# Fitting a nanobody to a mitochondrial translocase subunit

How can one binder suit a surface that is greasy in one spot and charged right beside it? That was the problem posed by a mitochondrial import inner membrane translocase subunit from Funneliformis. The site mixed hydrophobic side chains with acidic ones along its helices, and with polar ones in a connecting loop. Covering hydrocarbon usually pays, while burying a charge without a partner usually costs.

Nothing here was measured in a laboratory: every structure and outcome was a computational prediction.

The target sequence: MSSLSQKPNSNLEFDEATQKELGKFLESENARMRIQSSIHTFTDLCWDKCINKISNKIDRSEEVCLTNCVERFLDTSG

The starting nanobody: EVQLQASGGGLVQAGGSLRLSCAASGSIIGIFGMAWYRQSPGKERELVAKSWAGKTDYADSVKGRFTISNDAAKNTVDLQMNSLKPEDTAVYYCNAHVLILRGGHFEVDDVWGQGTQVTVSS

Predicted starting complex, target first:
Amino acid sequence: MSSLSQKPNSNLEFDEATQKELGKFLESENARMRIQSSIHTFTDLCWDKCINKISNKIDRSEEVCLTNCVERFLDTSG
Amino acid sequence: EVQLQASGGGLVQAGGSLRLSCAASGSIIGIFGMAWYRQSPGKERELVAKSWAGKTDYADSVKGRFTISNDAAKNTVDLQMNSLKPEDTAVYYCNAHVLILRGGHFEVDDVWGQGTQVTVSS
């Protein structure tokens, strides 16, 4: 049975540093997409939890509520 | 550091339409919500439309005529203004509450764009 030669390390024109950088880019992009989706979700949830009024200005206690809420989601995700 | 850029204003006849666009740029972790306000000469800035958490809210004077929409992937919010009236004449400002990381801590910034003039002639 012949092996397909699409394996990067057997027929690769790139050196090992370039392969590593490409792999980091792909993982970074996937992580960014998941984080971005999670951020949209918990910013919505945190806003609804912490803000009870329509206002163009939030006070310090509301800001602390929002930032604490976001930190809890990120800690759970990481 | 975070900037909002508003565009799309101009002169239009009554009954006409305009679409305003607002784009957020800079080191933003996330956006809690975006809004459009307007200010006529001699009056206080008033909320026109707000979009947050999948919800929208409108001033009574624009309901049914204006539609706010956002594109979270592009960090933009648009305001489609239809059936415009002379009383809609104002400087329109976009606003966002953004999540940023400053000095290792999360902060919420209240950011405003420069105004864009909308003038509706009769």

Numbering runs sequentially along each chain, with no antibody scheme. At the start, the binder's Phe32 in CDR1 lay against the target's Thr43, Trp47, Leu66 and Val70. Its CDR2 faced target Asp44 and Asp48, and its CDR3 stretched from target Asn56 to Leu74. All mutations were in the binder, and each mutant was built on and compared with the reference, the best design up to then.

## K55R and D110N

K55R with D110N was predicted to diminish binding. Binder Lys55 had formed a salt bridge with target Asp48, while binder Asp110 only grazed target Asn56 and Lys57. Arginine kept the positive charge in a different shape, and asparagine removed a negative one. The mutant could not be placed reliably, so its contacts were unknown.

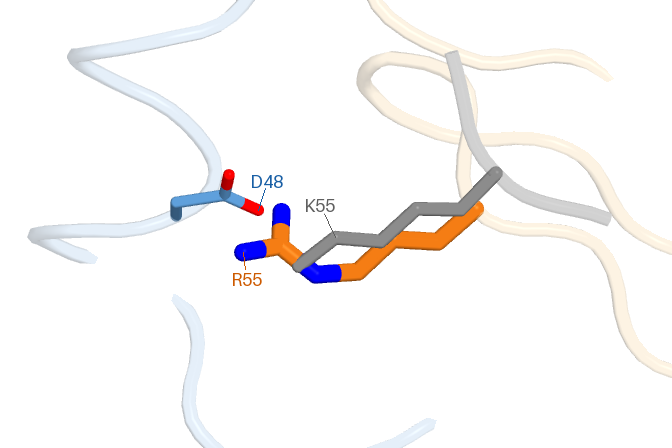
K55R laid onto the reference pose by target Asp48, with the old side chain gray, the new one orange and target residues blue. Here and below, any dashes link polar atoms that lie close in one sampled model; a bond that most other predictions lack is treated as absent in the text.

## F32S and F106Y

F32S with F106Y scored below the reference. Binder Phe32 had covered the patch around target Trp47, and binder Phe106 had rested on target Thr67, Val70, Glu71 and Leu74. No dependable pose emerged. Losing one ring and adding a hydroxyl to the other may have suited these largely nonpolar surfaces poorly.

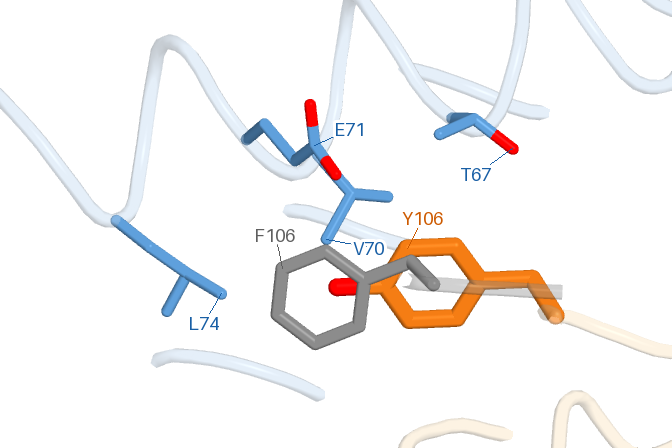
F106Y with target Thr67, Val70, Glu71 and Leu74.

## F32L and A53V

F32L with A53V was computed to be unfavorable. Leucine kept binder position 32 hydrophobic but gave up the flat ring beside target Trp47. Valine added branching where binder Ala53 had sat against target Asp44. With the pose uncertain, either poorer coverage or crowding could have been responsible.

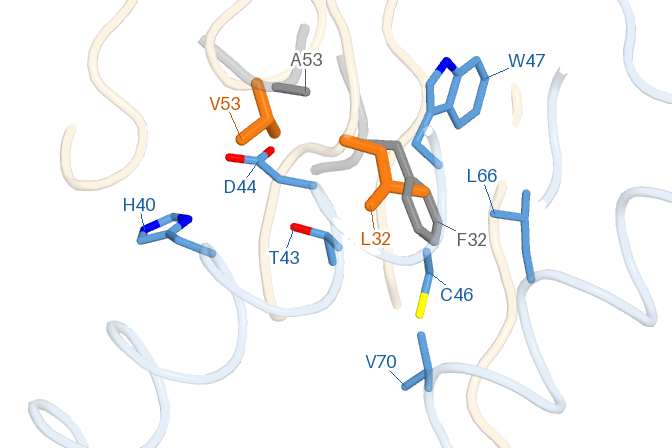
F32L and A53V laid onto the reference pose, near target Thr43, Asp44, Trp47, Leu66 and Val70.

## G30I, A53Y and K55N

G30I, A53Y and K55N together gave a predicted loss. Binder Gly30 had only brushed target Ile39. The mutant, whose placement was unresolved, enlarged that residue, put a ring at the contact with target Asp44 and removed the charge that had paired with target Asp48.

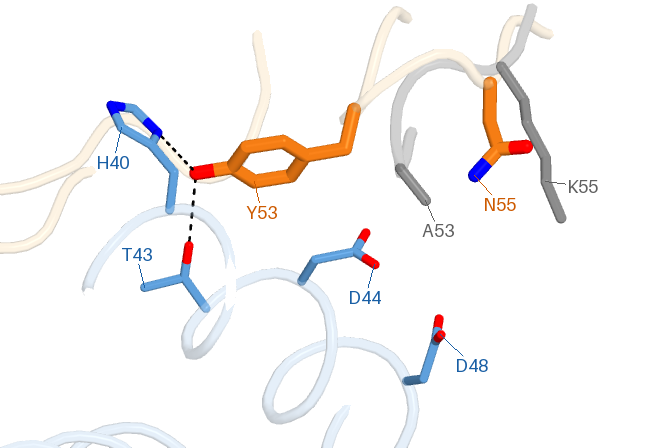
A53Y and K55N with target His40, Thr43, Asp44 and Asp48.

## G54P and F106M

G54P with F106M scored below the reference. Binder Gly54 had hardly met target Asp44, but proline restricts a backbone and may have distorted CDR2. Methionine replaced the ring on target Val70 and Leu74 with a flexible chain. No trustworthy structure was available to separate these effects.

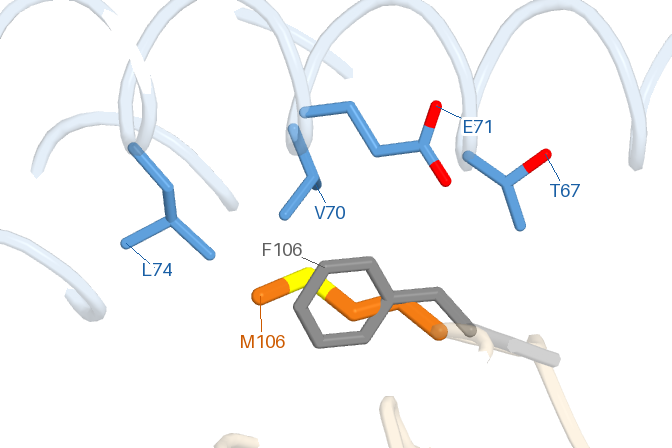
F106M laid onto the reference pose, by target Thr67, Val70, Glu71 and Leu74.

## I31P, L99V and V108A

I31P, L99V and V108A were jointly predicted to diminish binding. Binder Ile31 had skimmed target Thr43, and binder Leu99 had touched target Val70. Binder Val108 had met target Ile58, Glu63 and Leu66, with a backbone hydrogen bond to Glu63. The pose was uncertain, though shortening two hydrophobic side chains plausibly thinned the packing.

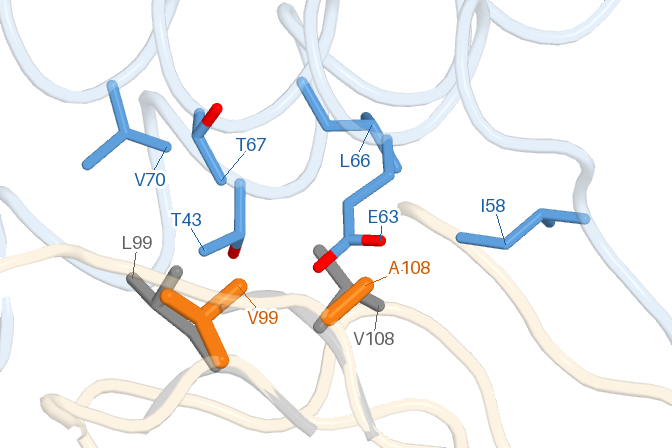
V108A and L99V laid onto the reference pose, near target Ile58, Glu63, Leu66 and Val70.

## I29Y and D57W

I29Y with D57W was predicted to boost binding. Binder Tyr29 only grazed target Ile39, as isoleucine had. Binder Trp57, however, settled against target Ile54, which aspartate had scarcely reached. A broad ring probably suited that hydrocarbon better than a carboxylate did.

The pose also shifted. Binder Lys50 gained a hydrogen bond to the backbone of target Lys53, and binder Trp52 gained one to target Asp48. Target Asn56 picked up binder Ala35 and lost binder His97. Both mutations were carried forward.

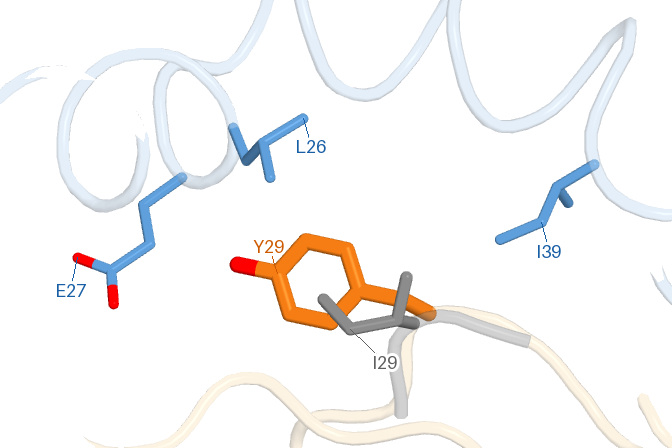
I29Y, with the old binder laid onto the new pose, near target Leu26, Glu27 and Ile39.

## G33R and V108A

G33R with V108A brought a predicted loss. The backbone of binder Gly33 had hydrogen-bonded to target Asn56, so arginine may have lacked room there. Alanine again trimmed binder Val108, which had lain against target Glu63 and Leu66. The mutant found no convincing pose.

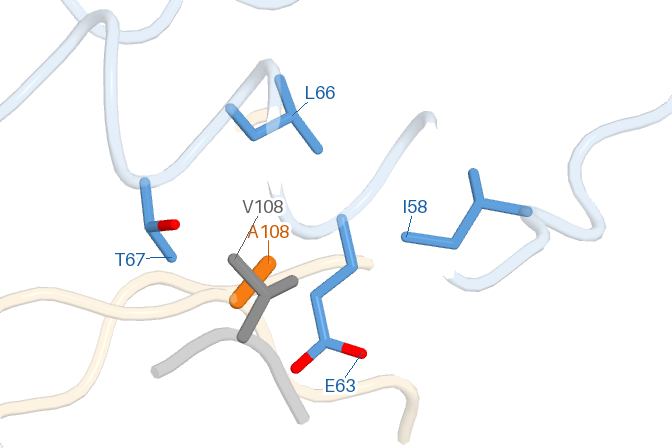
V108A laid onto the reference pose, near target Ile58, Glu63, Leu66 and Thr67.

## G30H, A53K and N95S

G30H, A53K and N95S scored far below the reference. Binder Gly30 had lightly touched target Ile39 and Thr43. Binder Ala53 had pressed against target Asp44 and hydrogen-bonded to it through the backbone, while binder Asn95 had hydrogen-bonded to target Asn56. The new contacts could not be determined. Lysine's charge matched the nearby acids, but its length may not have fitted.

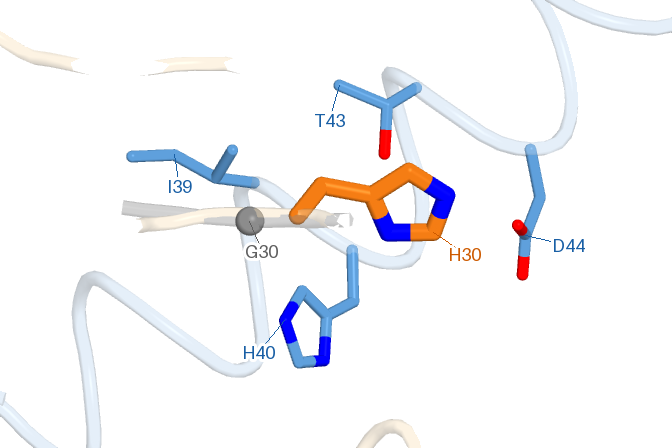
G30H with target Ile39, His40, Thr43 and Asp44.

## G33S and A53S

G33S with A53S was computed to be favorable. Binder Ser33 still hydrogen-bonded to target Asn56 and now also touched target Trp47. Binder Ser53 stayed against target Asp44, bonding to its backbone, and added a hydrogen bond to target Asp48. Serine seemingly supplied polarity with little extra bulk.

Binder Lys50 traded its bond to target Lys53 for one to target Asn56, and binder Tyr29 closed onto target Ile39. This mutant became the reference.

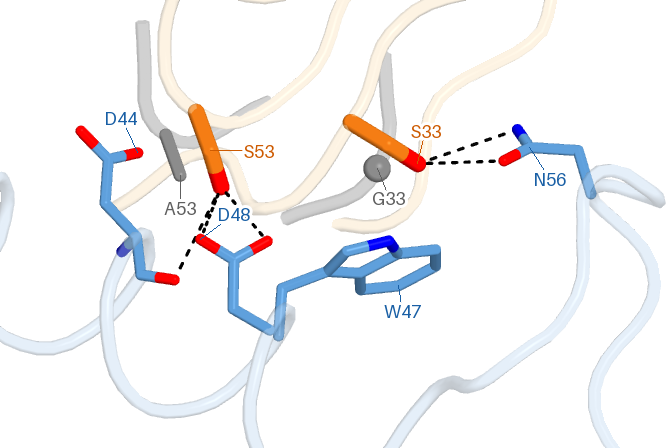
A53S and G33S with target Asp44, Trp47, Asp48 and Asn56.

## S33D, S53P and F106S

S33D, S53P and F106S produced a large predicted loss. Aspartate introduced a charge where binder Ser33 had met target Trp47 and Asn56. Proline removed the hydrogen-bond donors facing target Asp44 and Asp48, and serine stripped the ring from target Glu71 and Leu74. Without a credible pose, all three remained suspects.

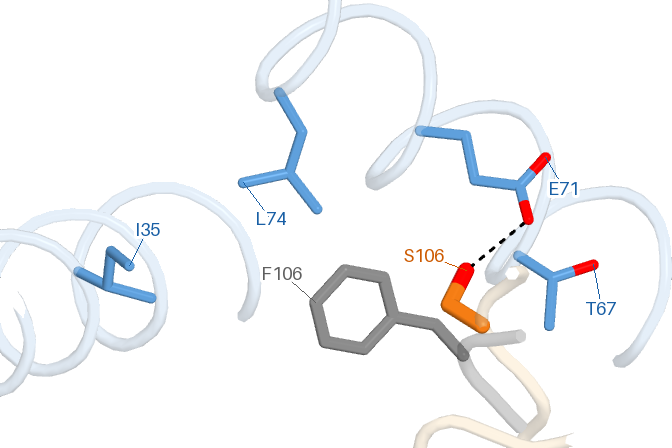
F106S with target Ile35, Thr67, Glu71 and Leu74.

## G30P, S53I and F106Y

G30P, S53I and F106Y were computed to be strongly unfavorable, and the mutant's position was again unclear. Proline stiffened CDR1 where glycine had skirted target Gln36, Ile39 and Thr43. Tyrosine added a hydroxyl near target Glu71 and Leu74. Isoleucine could not reproduce binder Ser53's bond to target Asp48. Every residue larger than serine tried there had accompanied a loss, suggesting tight space.

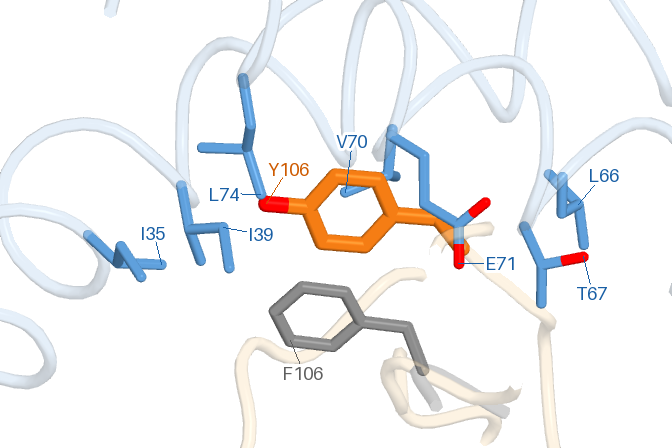
F106Y laid onto the reference pose, near target Thr67, Val70, Glu71 and Leu74.

## G54K, K55H and N95Y

G54K, K55H and N95Y together gave a predicted gain. Binder position 54 made no lasting contact before or after. Binder His55 replaced the salt bridge to target Asp48 with a hydrogen bond, and binder Tyr95 lay against target Asn56 where asparagine had hydrogen-bonded.

Binder Tyr37 gained a bond to target Asn56 as binder Ser33 lost its own, and binder Ser53 lost its bond to the backbone of target Asp44. Binder Trp52 reached target Ile54, and binder Ala72 met target His40. The added packing may have outweighed the lost bonds. All three mutations were kept.

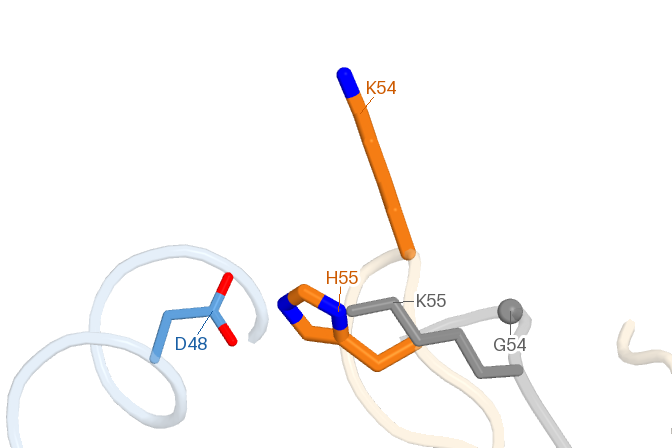
K55H and G54K with target Asp48.

## V98T, L101R and F106V

V98T, L101R and F106V left predicted binding about unchanged. Binder position 98 stayed clear of the target, and binder Arg101 just reached target Leu74. Binder Val106 met target Thr67, Val70 and Glu71, whereas phenylalanine had by then rested only on Leu74. Binder Leu99 moved from target Ile39 to Thr43. The reference stood.

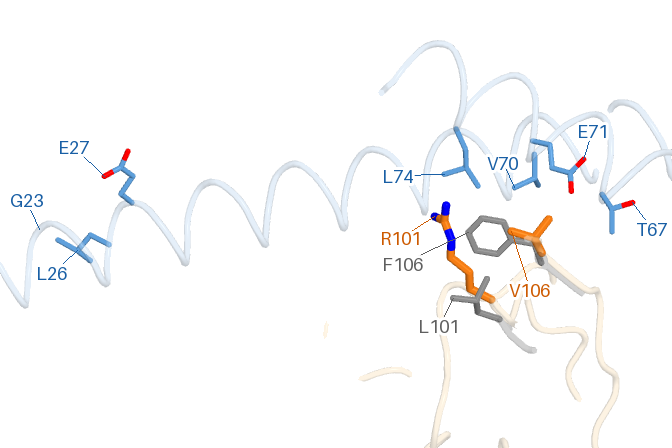
F106V and L101R with target Thr67, Val70, Glu71 and Leu74.

## I28S and W57Y

I28S with W57Y was computed to be unfavorable. Binder Ser28 lost isoleucine's faint contact with target Gln36, while binder Tyr57 still lay on target Ile54. Binder Val108 gained target Ile58, and binder Leu99 lost target Ile39. The smaller ring may have covered less, but these contacts did not clearly explain the result.

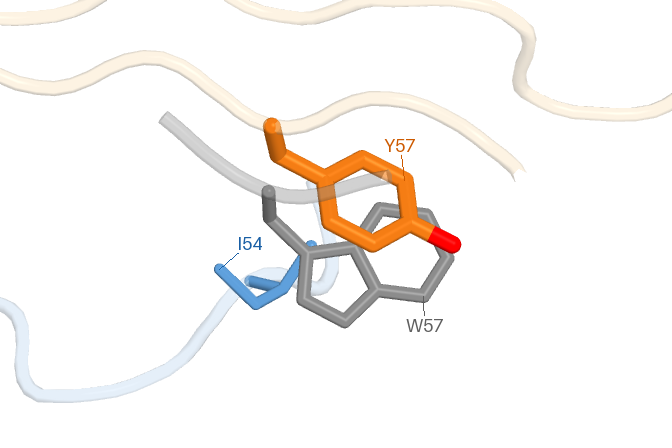
W57Y with target Ile54.

## L101R, G103L and F106V

L101R, G103L and F106V were predicted to boost binding, and all were kept. Binder Arg101 now lay against target Leu74, which leucine had not reached. Binder Val106 left Leu74 for target Thr67, Val70 and Glu71, adding a backbone hydrogen bond to Glu71. Binder Tyr29 also gained target Leu74, while binder Leu99 lost target Ile39.

This mutant differed from the earlier neutral one only in having G103L and lacking V98T. Neither position held a steady contact, so the advantage may have come from CDR3's shape.

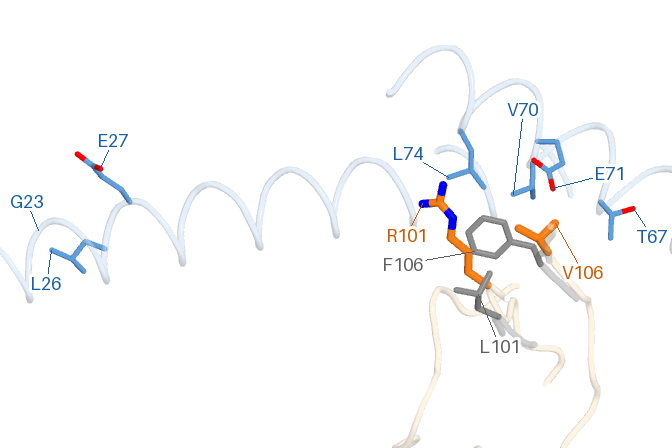
F106V and L101R with target Thr67, Val70, Glu71 and Leu74.

## The resulting nanobody

That last mutant was the best overall, scoring far above the start with a confidently predicted interface.

Its sequence: EVQLQASGGGLVQAGGSLRLSCAASGSIYGIFSMAWYRQSPGKERELVAKSWSKHTWYADSVKGRFTISNDAAKNTVDLQMNSLKPEDTAVYYCYAHVLIRRLGHVEVDDVWGQGTQVTVSS

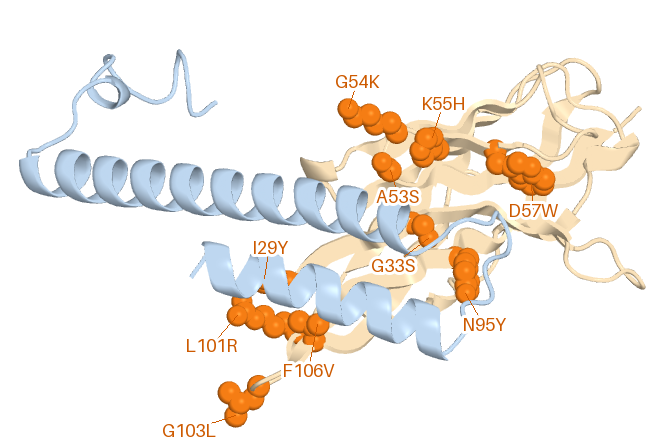
The whole final complex, with the target pale blue, the binder pale orange and side chains that differ from the start as orange spheres.

## What this target wants from a binder

Because mutations always came in groups, these preferences remained inferences. On the hydrophobic surface, the predictions favored binder Phe32 over target Trp47, Leu66 and Val70, flanked by binder Leu99 and Val108. They also favored large aromatics, binder Trp52 and Trp57, on target Ile54. Toward target Leu74, they favored the long side chains of binder Tyr29 and Arg101, with a compact Val106 nearby when Leu103 and Val98 accompanied it.

At the acidic patch, they favored a small donor, binder Ser53, with binder His55 also bonding to target Asp48. Around target Asn56, they favored hydrogen bonds from binder Tyr37, Lys50 and His97, and a ring at binder position 95.

In the binder, the predictions argued against replacing Gly30, putting charge at 33 or bulk at 53, shrinking Phe32 or Val108, and introducing proline into CDR1 or CDR2.